The target is an Ada DNA repair metal-binding domain-containing protein from Nitrosopumilaceae.

Target sequence: MYHASQIFGGLKMAGYLGDAKSKLVHHLACKKKECDIYNIDMKHRQYFTPDILEQATNQGFIPCKFCIQH

Starting antibody Fv, numbered sequentially along each chain: VH: EVQLVESGGGLVKPGGSLRLSCAASGFTFSNYAMNWVRQAPGKGLEWVGRILTKANGAPTDYAAPVKGRFTISRDDSKNTLYLQMNSLKSEDTAVYYCTTLDYSVSSKSLKTYWGQGTLVTVSS VL: QSVLTQPPSVSGAPGQRVTISCTGSSSNIGGEYYVYWYQQLPGTAPKLIIYGDINRASGVPDRFSASKSGPSASLAITGLQAEDEADYYCQSFDTSLGGAVVFGTGTKVTVL

In silico complex, binder last:
Amino acid sequence: MYHASQIFGGLKMAGYLGDAKSKLVHHLACKKKECDIYNIDMKHRQYFTPDILEQATNQGFIPCKFCIQH
Amino acid sequence: EVQLVESGGGLVKPGGSLRLSCAASGFTFSNYAMNWVRQAPGKGLEWVGRILTKANGAPTDYAAPVKGRFTISRDDSKNTLYLQMNSLKSEDTAVYYCTTLDYSVSSKSLKTYWGQGTLVTVSS
Amino acid sequence: QSVLTQPPSVSGAPGQRVTISCTGSSSNIGGEYYVYWYQQLPGTAPKLIIYGDINRASGVPDRFSASKSGPSASLAITGLQAEDEADYYCQSFDTSLGGAVVFGTGTKVTVL
């Protein structure tokens, strides 16, 4: 199983980013300062295959309420 | 039907060790993070720790009172979660639950499963 | 250490409204984490009743509702019934503890 971003050589589709430190999962396209996704340490970044929210939450990542709405 | 069944509880002396098991069925266990939650008699719920999936490297996190004494592991080939408890203290006396805990914000993803619990009594 | 504080007990007559407060801090409820609520009937495992701050789990009557303001959350039960007599726990996560799970202290609801 491959991720769409891998197919397109560094171009990322809208999707999800996990932070192994906080255990949060964020929307990849999030621009909110509260999420601070650009400063997540490279070693803590987690991507998901398939790239859907349920994959992240099954794996124990917690939806950030600022960028993941219900 | 989803089931989580804890076993291995019993009476143990302070300083002793005990290993709890949680047998899972009815879902793809290897895809789910798992948690241990305990409840002392007449008291509230207390999180013990969690283990993420092997896809994440199976990292563990522990609550402060048990860190260094308890070890969570998983055997996906047996659909079984484990809690190794060492250096047991009287304050570890509790019913121990295994649970997925729900991290969802959507009804489509809502997957909260709990076992019935197993009692650990630490007494001299 | 992060704990979510709840009153030890609340009570009401059948048909009345009770509320249960859940007070946390900016590292948990007041931050990036949602709040969840559990009902625990005597002798049973907890059952999720509210997820994502305000949403009722499947099968939970609409007389249960929840709200959140800053570092605090609240569960309300209207039209109180005998079967609502149980222990109730709020739950969130805490940034200062690496996303650790934190439970509230628990509230016993008594139906008079």
């Amino acid at each position: 199983m491959y991720h769409a971003s891998q197919i397109f050589g560094g171009l990322k589709m809208a999707g999800y980013l996990g932070d192994a430190k906080s255990k949060l999962v964020h929307h990849l396209a999030c621009k909110k300062k509260e999420c601070d996704i650009y400063n997540i340490d490279m070693k803590h970044r987690q991507y998901f295959t398939p790239d859907i929210l349920e994959q992240a939450t099954n794996q124990g990542f917690i939806p950030c309420k600022f960028c993941i709405q219900h | 039907e989803v089931q989580l069944v804890e076993s291995g509880g019993g009476l143990v002396k302070p300083g002793g060790s005990l290993r709890l098991s949680c047998a899972a069925s009815g879902f793809t266990f290897s895809n789910y993070a798992m948690n241990w939650v305990r409840q002392a008699p007449g008291k509230g719920l207390e999180w013990v720790g969690r283990i993420l999936t092997k896809a994440n490297g199976a990292p563990t996190d522990y609550a402060a009172p048990v860190k260094g004494r308890f070890t969570i592991s998983r055997d996906d080939s047996k659909n079984t979660l484990y809690l190794q408890m060492n250096s047991l203290k009287s304050e570890d006396t509790a019913v121990y639950y295994c649970t997925t805990l729900d991290y969802s914000v959507s009804s489509k993803s809502l997957k909260t499963y709990w076992g019935q619990g197993t009692l650990v009594t630490v007494s001299s | 250490q992060s704990v979510l504080t709840q009153p030890p007990s609340v009570s009401g007559a059948p048909g009345q409204r009770v509320t249960i407060s859940c007070t946390g801090s900016s590292s948990n409820i007041g931050g990036e984490y949602y709040v969840y609520w559990y009902q625990q009937l005597p002798g049973t495992a907890p059952k999720l009743i509210i997820y994502g701050d305000i949403n009722r789990a499947s099968g939970v009557p609409d007389r249960f509702s929840a709200s959140k303001s800053g570092p605090s959350a609240s569960l309300a039960i209207t039209g109180l019934q005998a079967e609502d007599e149980a222990d109730y726990y709020c739950q969130s996560f805490d940034t200062s503890l690496g996303g650790a799970v934190v439970f509230g202290t628990g509230t016993k609801v008594t139906v008079l």

Every structure and outcome here is a computed prediction, and none has been tested in the lab.

Heavy Leu52, in CDR-H2, rests against the target's Lys23. What's the verdict on Leu52Gly? Strongly unfavourable, with much weaker predicted binding. The model can no longer place the antibody reliably. Glycine removes the side chain and loosens the backbone, which this starting interface may be too fragile to absorb. The starting design remains the template for the next edit.

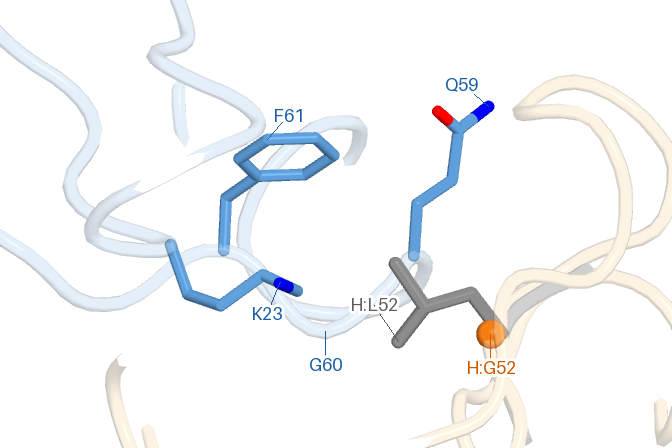
Heavy Leu52Gly laid onto the earlier pose near target Lys23 and Gln59, with the old side chain gray, the new residue orange and the target blue. Each close-up shows one of several predicted models, with close polar atoms joined by dashes; a bond that most other predictions lack is treated as absent in the text.

Heavy Arg50 lies against target Lys23 despite their shared positive charge, and light Asn55 hydrogen-bonds to target His70. Hypothetically, would heavy Arg50Ser plus light Asn55Met make binding worse or better? Much worse, the model predicts, and no convincing pose emerges. Serine removes a possible repulsion but also a long contact surface, while methionine cannot replace asparagine's hydrogen bond. Either edit could be responsible, and both are dropped.

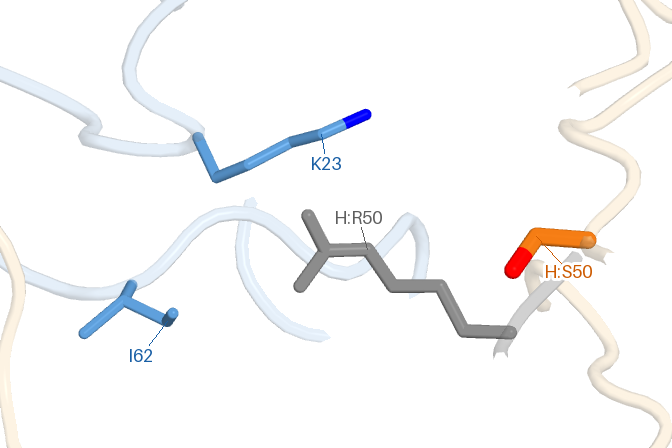
Heavy Arg50Ser with target Lys23 and Ile62.

Light Gly98, in CDR-L3, only grazes the target loop from Lys21 to Lys23. Does Gly98Val increase binding, decrease it or leave it unchanged? Predicted binding decreases sharply, and the pose becomes uncertain. A branched, greasy side chain is probably a poor match for this polar, lysine-rich patch. The template stays as it is.

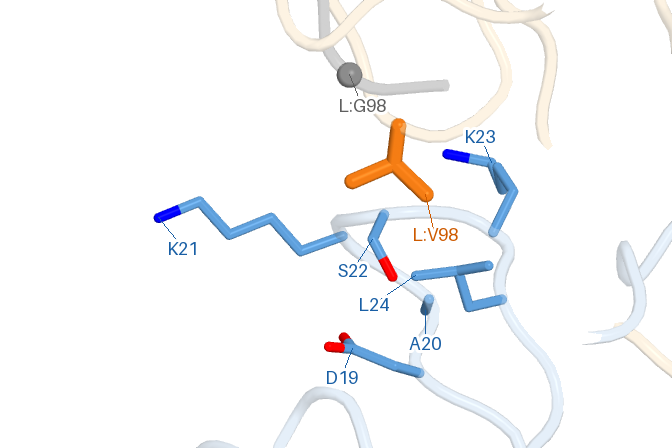
Light Gly98Val laid onto the earlier pose, with target Asp19 through Leu24.

Heavy Tyr32, in CDR-H1, leans on target Asn58. What's the verdict on Tyr32Asn? Very unfavourable for predicted binding, with no trustworthy pose to inspect. Asparagine could in principle hydrogen-bond to Asn58, but the broad face of the ring seems to matter more. Tyrosine stays.

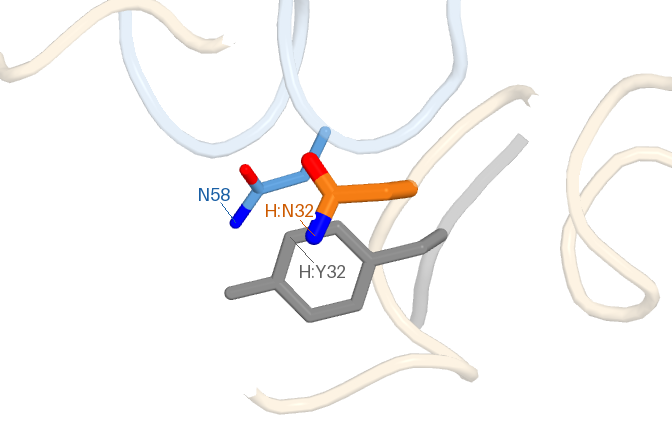
Heavy Tyr32Asn with target Asn58.

Heavy Val105, in CDR-H3, touches target Pro63 and His70, while light Gly98 skims Lys21 to Lys23. Would heavy Val105Ile together with light Gly98Asp make the binder worse or better? Better, according to the prediction. Isoleucine keeps valine's contacts and reaches target Ile68 and Gln69, although light Tyr34 loses touch with His70. Aspartate settles against Lys21 and forms a salt bridge, offering the complementary charge that valine lacked at position 98. Both changes make chemical sense, but their contributions cannot be separated. The pair enters the template.

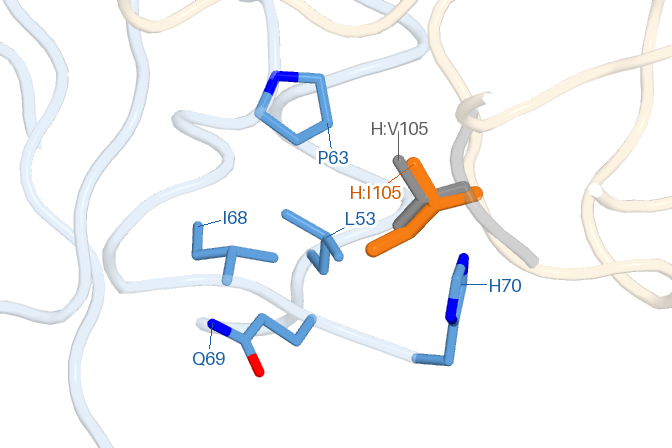
Heavy Val105Ile with target Leu53, Pro63, Ile68, Gln69 and His70.

Light Phe93, in CDR-L3, presses against target Ile62. Is binding increased, decreased or unchanged by Phe93Leu? Greatly decreased in the prediction, which yields no dependable pose. Leucine is still hydrophobic, so the size and flat shape of the ring probably count, either against Ile62 or in supporting nearby loops. Phenylalanine is kept.

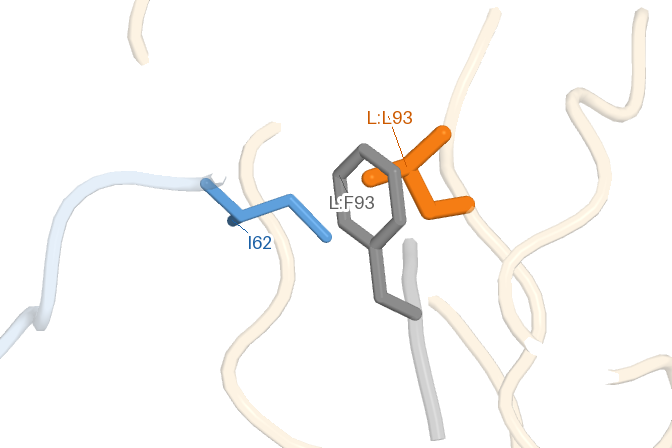
Light Phe93Leu with target Ile62.

Heavy Arg50 still sits beside target Lys23. What's the verdict on Arg50Trp, made alone? Strongly unfavourable: predicted binding is much weaker and the docking is unresolved. Both replacements remove the apparent charge clash, yet neither design benefits. Arginine's long, flexible, charged side chain may have a structural role that the target contacts don't reveal, so the template retains it.

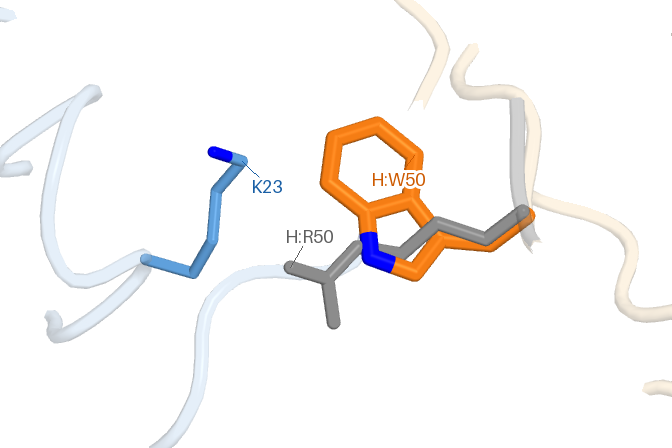
Heavy Arg50Trp laid onto the earlier pose, with target Lys23.

Heavy Asp102, in CDR-H3, makes no lasting contact with the target. Would Asp102Asn make binding worse or better? The model says better. Asparagine makes no lasting contact in this design either, so the contacts don't explain the gain. Removing a negative charge while keeping the shape might help the loop settle, or ease its approach to the target helix that carries Glu54. Asn102 joins the template.

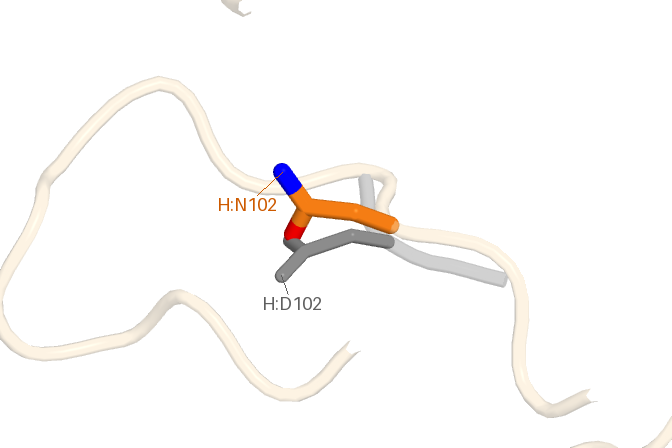
Heavy Asp102Asn, with no target residue close enough to be drawn.

Light Glu32, in CDR-L1, lies against target Leu24, Cys64 and Phe66, and its backbone hydrogen-bonds to that of Lys65. Does Glu32Leu increase binding, decrease it or leave it unchanged? Predicted binding increases. Leucine preserves those contacts and adds target Glu34. A largely hydrophobic patch with an acid at its edge plausibly prefers leucine to another acid.

The interface shifts elsewhere too. Light Gly31 gains a backbone hydrogen bond to Lys65, and heavy Asn102 now bonds to the backbone of target Thr57. Heavy Ile105 trades Gln69 for Leu53, while heavy Ser109 leaves Glu54. Leu32 is carried forward.

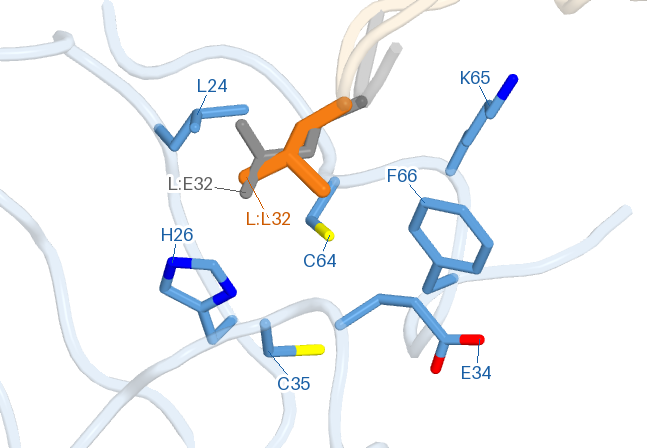
Light Glu32Leu with target Leu24, Glu34, Cys64, Lys65 and Phe66.

Light Gly99 brushes target Lys21 to Lys23 and Ile62. What's the verdict on Gly99Leu? Very unfavourable, with far weaker binding expected. Leucine meets target Ser22, but the preceding round's heavy-chain changes reverse: Asn102 loses its bond to Thr57, and Ile105 moves from Leu53 back to Gln69. A new bond from light Asn55 to His70 doesn't compensate. The added bulk probably nudges the whole interface, and glycine stays.

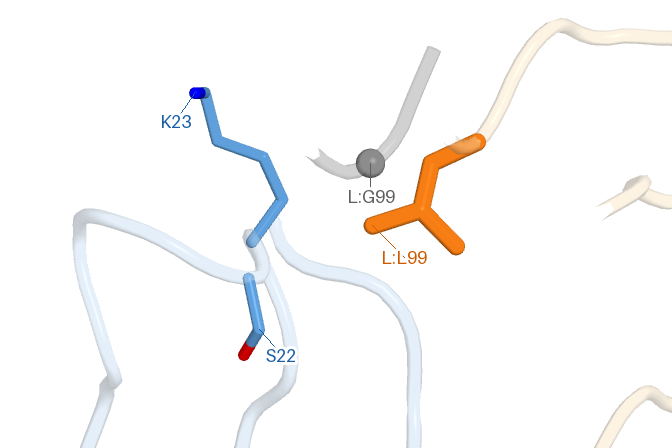
Light Gly99Leu with target Ser22 and Lys23.

Light Tyr33 hydrogen-bonds to the backbone of target Ser22 and nestles against Leu24 and Ile62. Hypothetically, would Tyr33Pro make the binder worse or better? Neither, as predicted binding is about the same. Proline makes only glancing contact with Ile62, Pro63 and Lys65, and heavy Arg50 slips off Lys23. However, light Thr95 picks up Leu24, and light Gly99 forms a backbone bond with Ser22. These neighbours seem to cover for the missing ring. With no gain, the template keeps tyrosine.

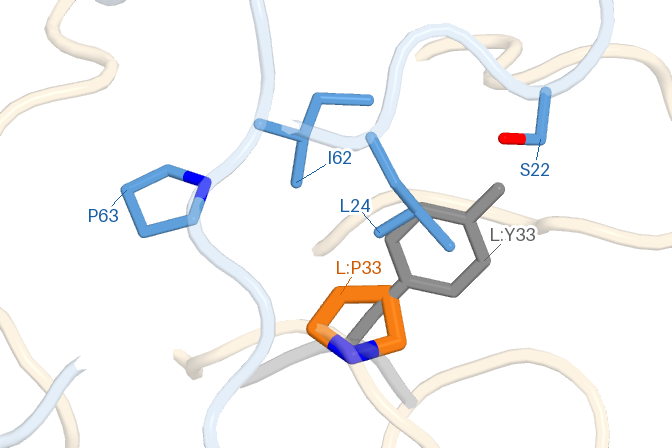
Light Tyr33Pro with target Ser22, Leu24, Ile62 and Pro63.

Heavy Leu52 continues to rest on target Lys23. Is binding increased, decreased or unchanged by Leu52Arg? Essentially unchanged in the model. Arginine lies against target Gln59 instead, perhaps avoiding the lysine's like charge. Light Asp98 gains a backbone hydrogen bond to Lys23, while heavy Ile105 loses one to His70. The exchanges appear to balance, and leucine remains.

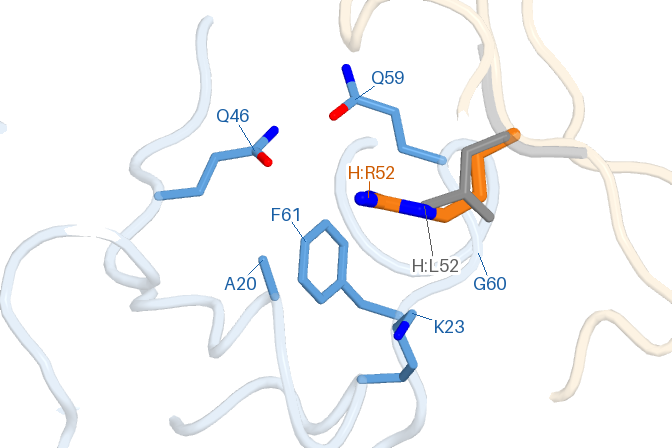
Heavy Leu52Arg with target Lys23, Gln46, Gln59 and Phe61.

Light Tyr34 touches target Pro63, Lys65 and His70 in this template, and hydrogen-bonds to the backbone at Lys65 and Ile68. What's the verdict on Tyr34Asn? Unfavourable, with weaker predicted binding. Asparagine keeps contact with Lys65 and bonds to the Pro63 backbone, but no longer reaches Ile68 or His70. Heavy Asn102 also loses a hydrogen bond to Asn58. It probably takes a long aromatic side chain to span this loop, so the edit is dropped.

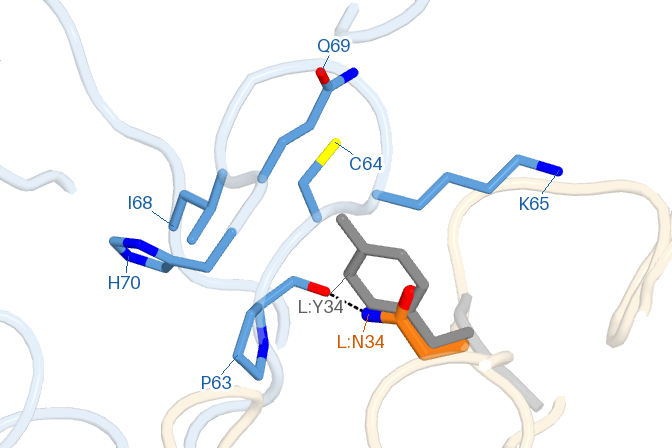
Light Tyr34Asn with target Pro63, Lys65, Ile68 and His70.

Light Tyr36 sits at the fringe of target Ile62 and Pro63, and light Phe93 bears directly on Ile62. Would Tyr36Lys plus Phe93Asp make binding worse or better? Far worse, by the model's estimate. Lysine finds no stable target contact, while aspartate still touches Ile62. Heavy Asn102 loses its bond to Thr57, and light Leu32 parts from Glu34. Putting charges beside a hydrophobic residue is likely costly, though the blame cannot be divided. Neither edit is kept.

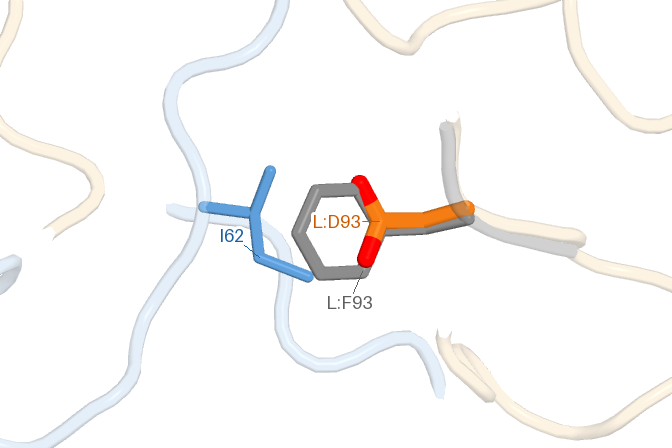
Light Phe93Asp with target Ile62.

Heavy Leu52 contacts target Lys23, as it did at the start. On the present template, does Leu52Gly increase binding, decrease it or leave it unchanged? Predicted binding is about unchanged. Glycine has no regular target contact, heavy Asn56 lets go of Gln59, and heavy Ile105 touches Gln69 but loses its backbone bond to His70. The same edit was very damaging in the first round, so the edits adopted since then may have made this contact dispensable. An edit's effect depends on the design around it. The template is unaltered.

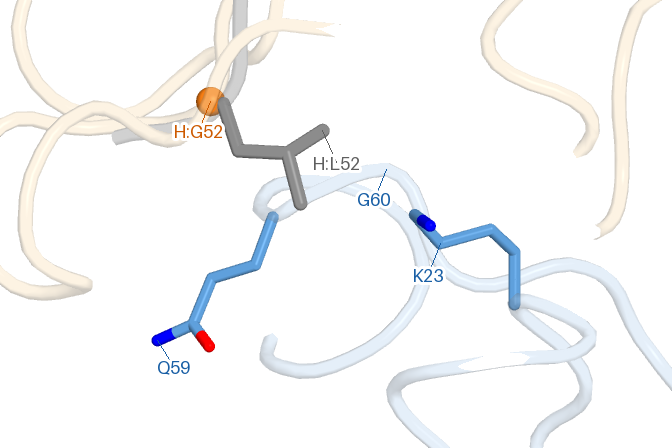
Heavy Leu52Gly with target Lys23, Gln59 and Gly60.

Light Leu32 sits among target Leu24, Glu34, Cys64 and Phe66, with a backbone bond to Lys65. What's the verdict on Leu32Asp? Unfavourable: modelled binding weakens. Aspartate leaves that patch and merely skims Lys65. Heavy Asn102 loses its bond to Thr57, and both heavy Ile105 and light Tyr51 lose interactions with His70. Leucine has now outperformed both acids, which supports a hydrophobic preference here, and it stays.

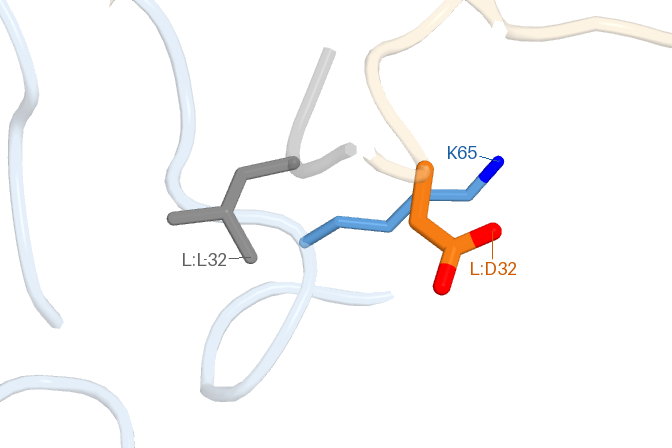
Light Leu32Asp with target Lys65, the old binder laid onto the new pose.

Heavy Asn31, in CDR-H1, has only slight contact with target Asn58 and Gln59. Would Asn31Tyr make the binder worse or better? Neither, in the prediction. Tyrosine is just as marginal against those residues, and heavy Ile105 loses its backbone bond to His70 without evident cost. This position probably lies too far out on the rim for extra bulk to help. Asparagine is retained.

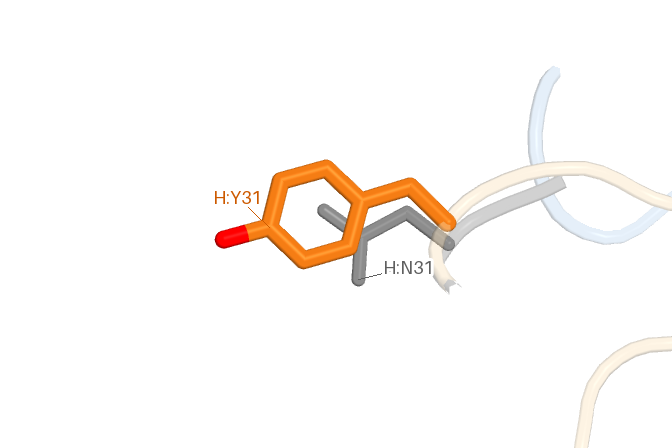
Heavy Asn31Tyr, with no target residue close enough to be drawn.

Light Tyr33 bonds to the target's Ser22 backbone and covers Leu24 and Ile62. Is binding increased, decreased or unchanged by Tyr33Arg? Heavily decreased, the model predicts. Arginine keeps only Leu24. Heavy Asn56 shifts from Gln59 toward Gln46 and Phe61, and the bonds from heavy Asn102 to Thr57 and light Gly31 to Lys65 disappear. Since proline was tolerated, losing the ring is unlikely to be the whole cause. A long positive side chain probably sits badly on a hydrophobic patch flanked by lysines. The edit is discarded.

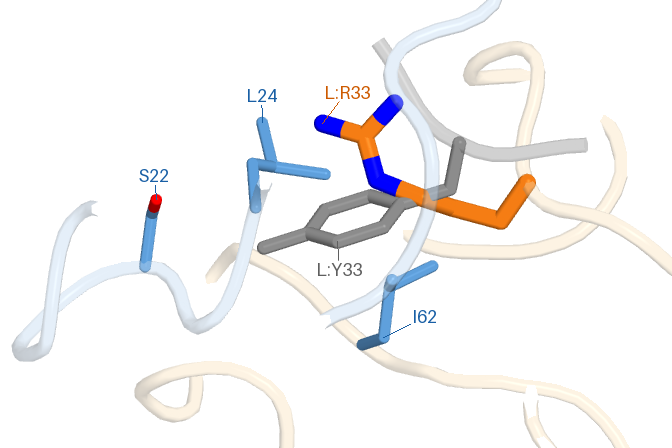
Light Tyr33Arg with target Ser22, Leu24 and Ile62.

The best design overall combines heavy Asp102Asn and Val105Ile with light Glu32Leu and Gly98Asp. It is predicted to bind far better than the starting design, and the model is confident of its interface.

Final sequence: VH: EVQLVESGGGLVKPGGSLRLSCAASGFTFSNYAMNWVRQAPGKGLEWVGRILTKANGAPTDYAAPVKGRFTISRDDSKNTLYLQMNSLKSEDTAVYYCTTLNYSISSKSLKTYWGQGTLVTVSS VL: QSVLTQPPSVSGAPGQRVTISCTGSSSNIGGLYYVYWYQQLPGTAPKLIIYGDINRASGVPDRFSASKSGPSASLAITGLQAEDEADYYCQSFDTSLDGAVVFGTGTKVTVL

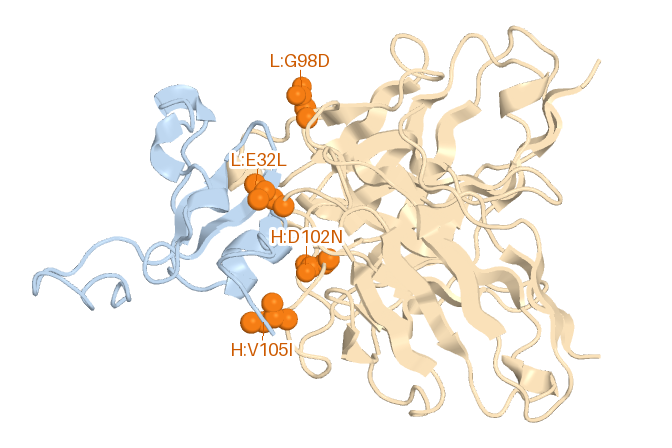
The final complex, with the target pale blue, the binder pale orange and the side chains that differ from the start as orange spheres.

For this target, the predictions favor hydrophobic and aromatic cover over Leu24 and the loop from Ile62 to His70. That means leucine at light 32 against Leu24, Cys64 and Phe66, phenylalanine at light 93 against Ile62, and tyrosine at light 34 to reach along the loop and bond to its backbone. Isoleucine at heavy 105 extends this cover to Leu53 and Ile68, though it was only tested as part of a pair.

Around that core, the predictions favor polar partners. Light Asp98, the other half of the pair, meets target Lys21, while the untested heavy Asp61 and Lys111 form salt bridges with Lys23 and Glu54. Along the target helix, heavy Tyr32 supplies a ring against Asn58, and a neutral asparagine at heavy 102 bonds to Thr57 and Asn58. Heavy Arg50 appears worth keeping despite its like-charged neighbour.

The modelled results argue against acids at light 32, arginine at light 33, greasy side chains at light 98 and 99, and smaller replacements for the aromatics at heavy 32, light 34 and light 93. Heavy 31 and heavy 52 look more forgiving, at least once the rest of the interface is in place.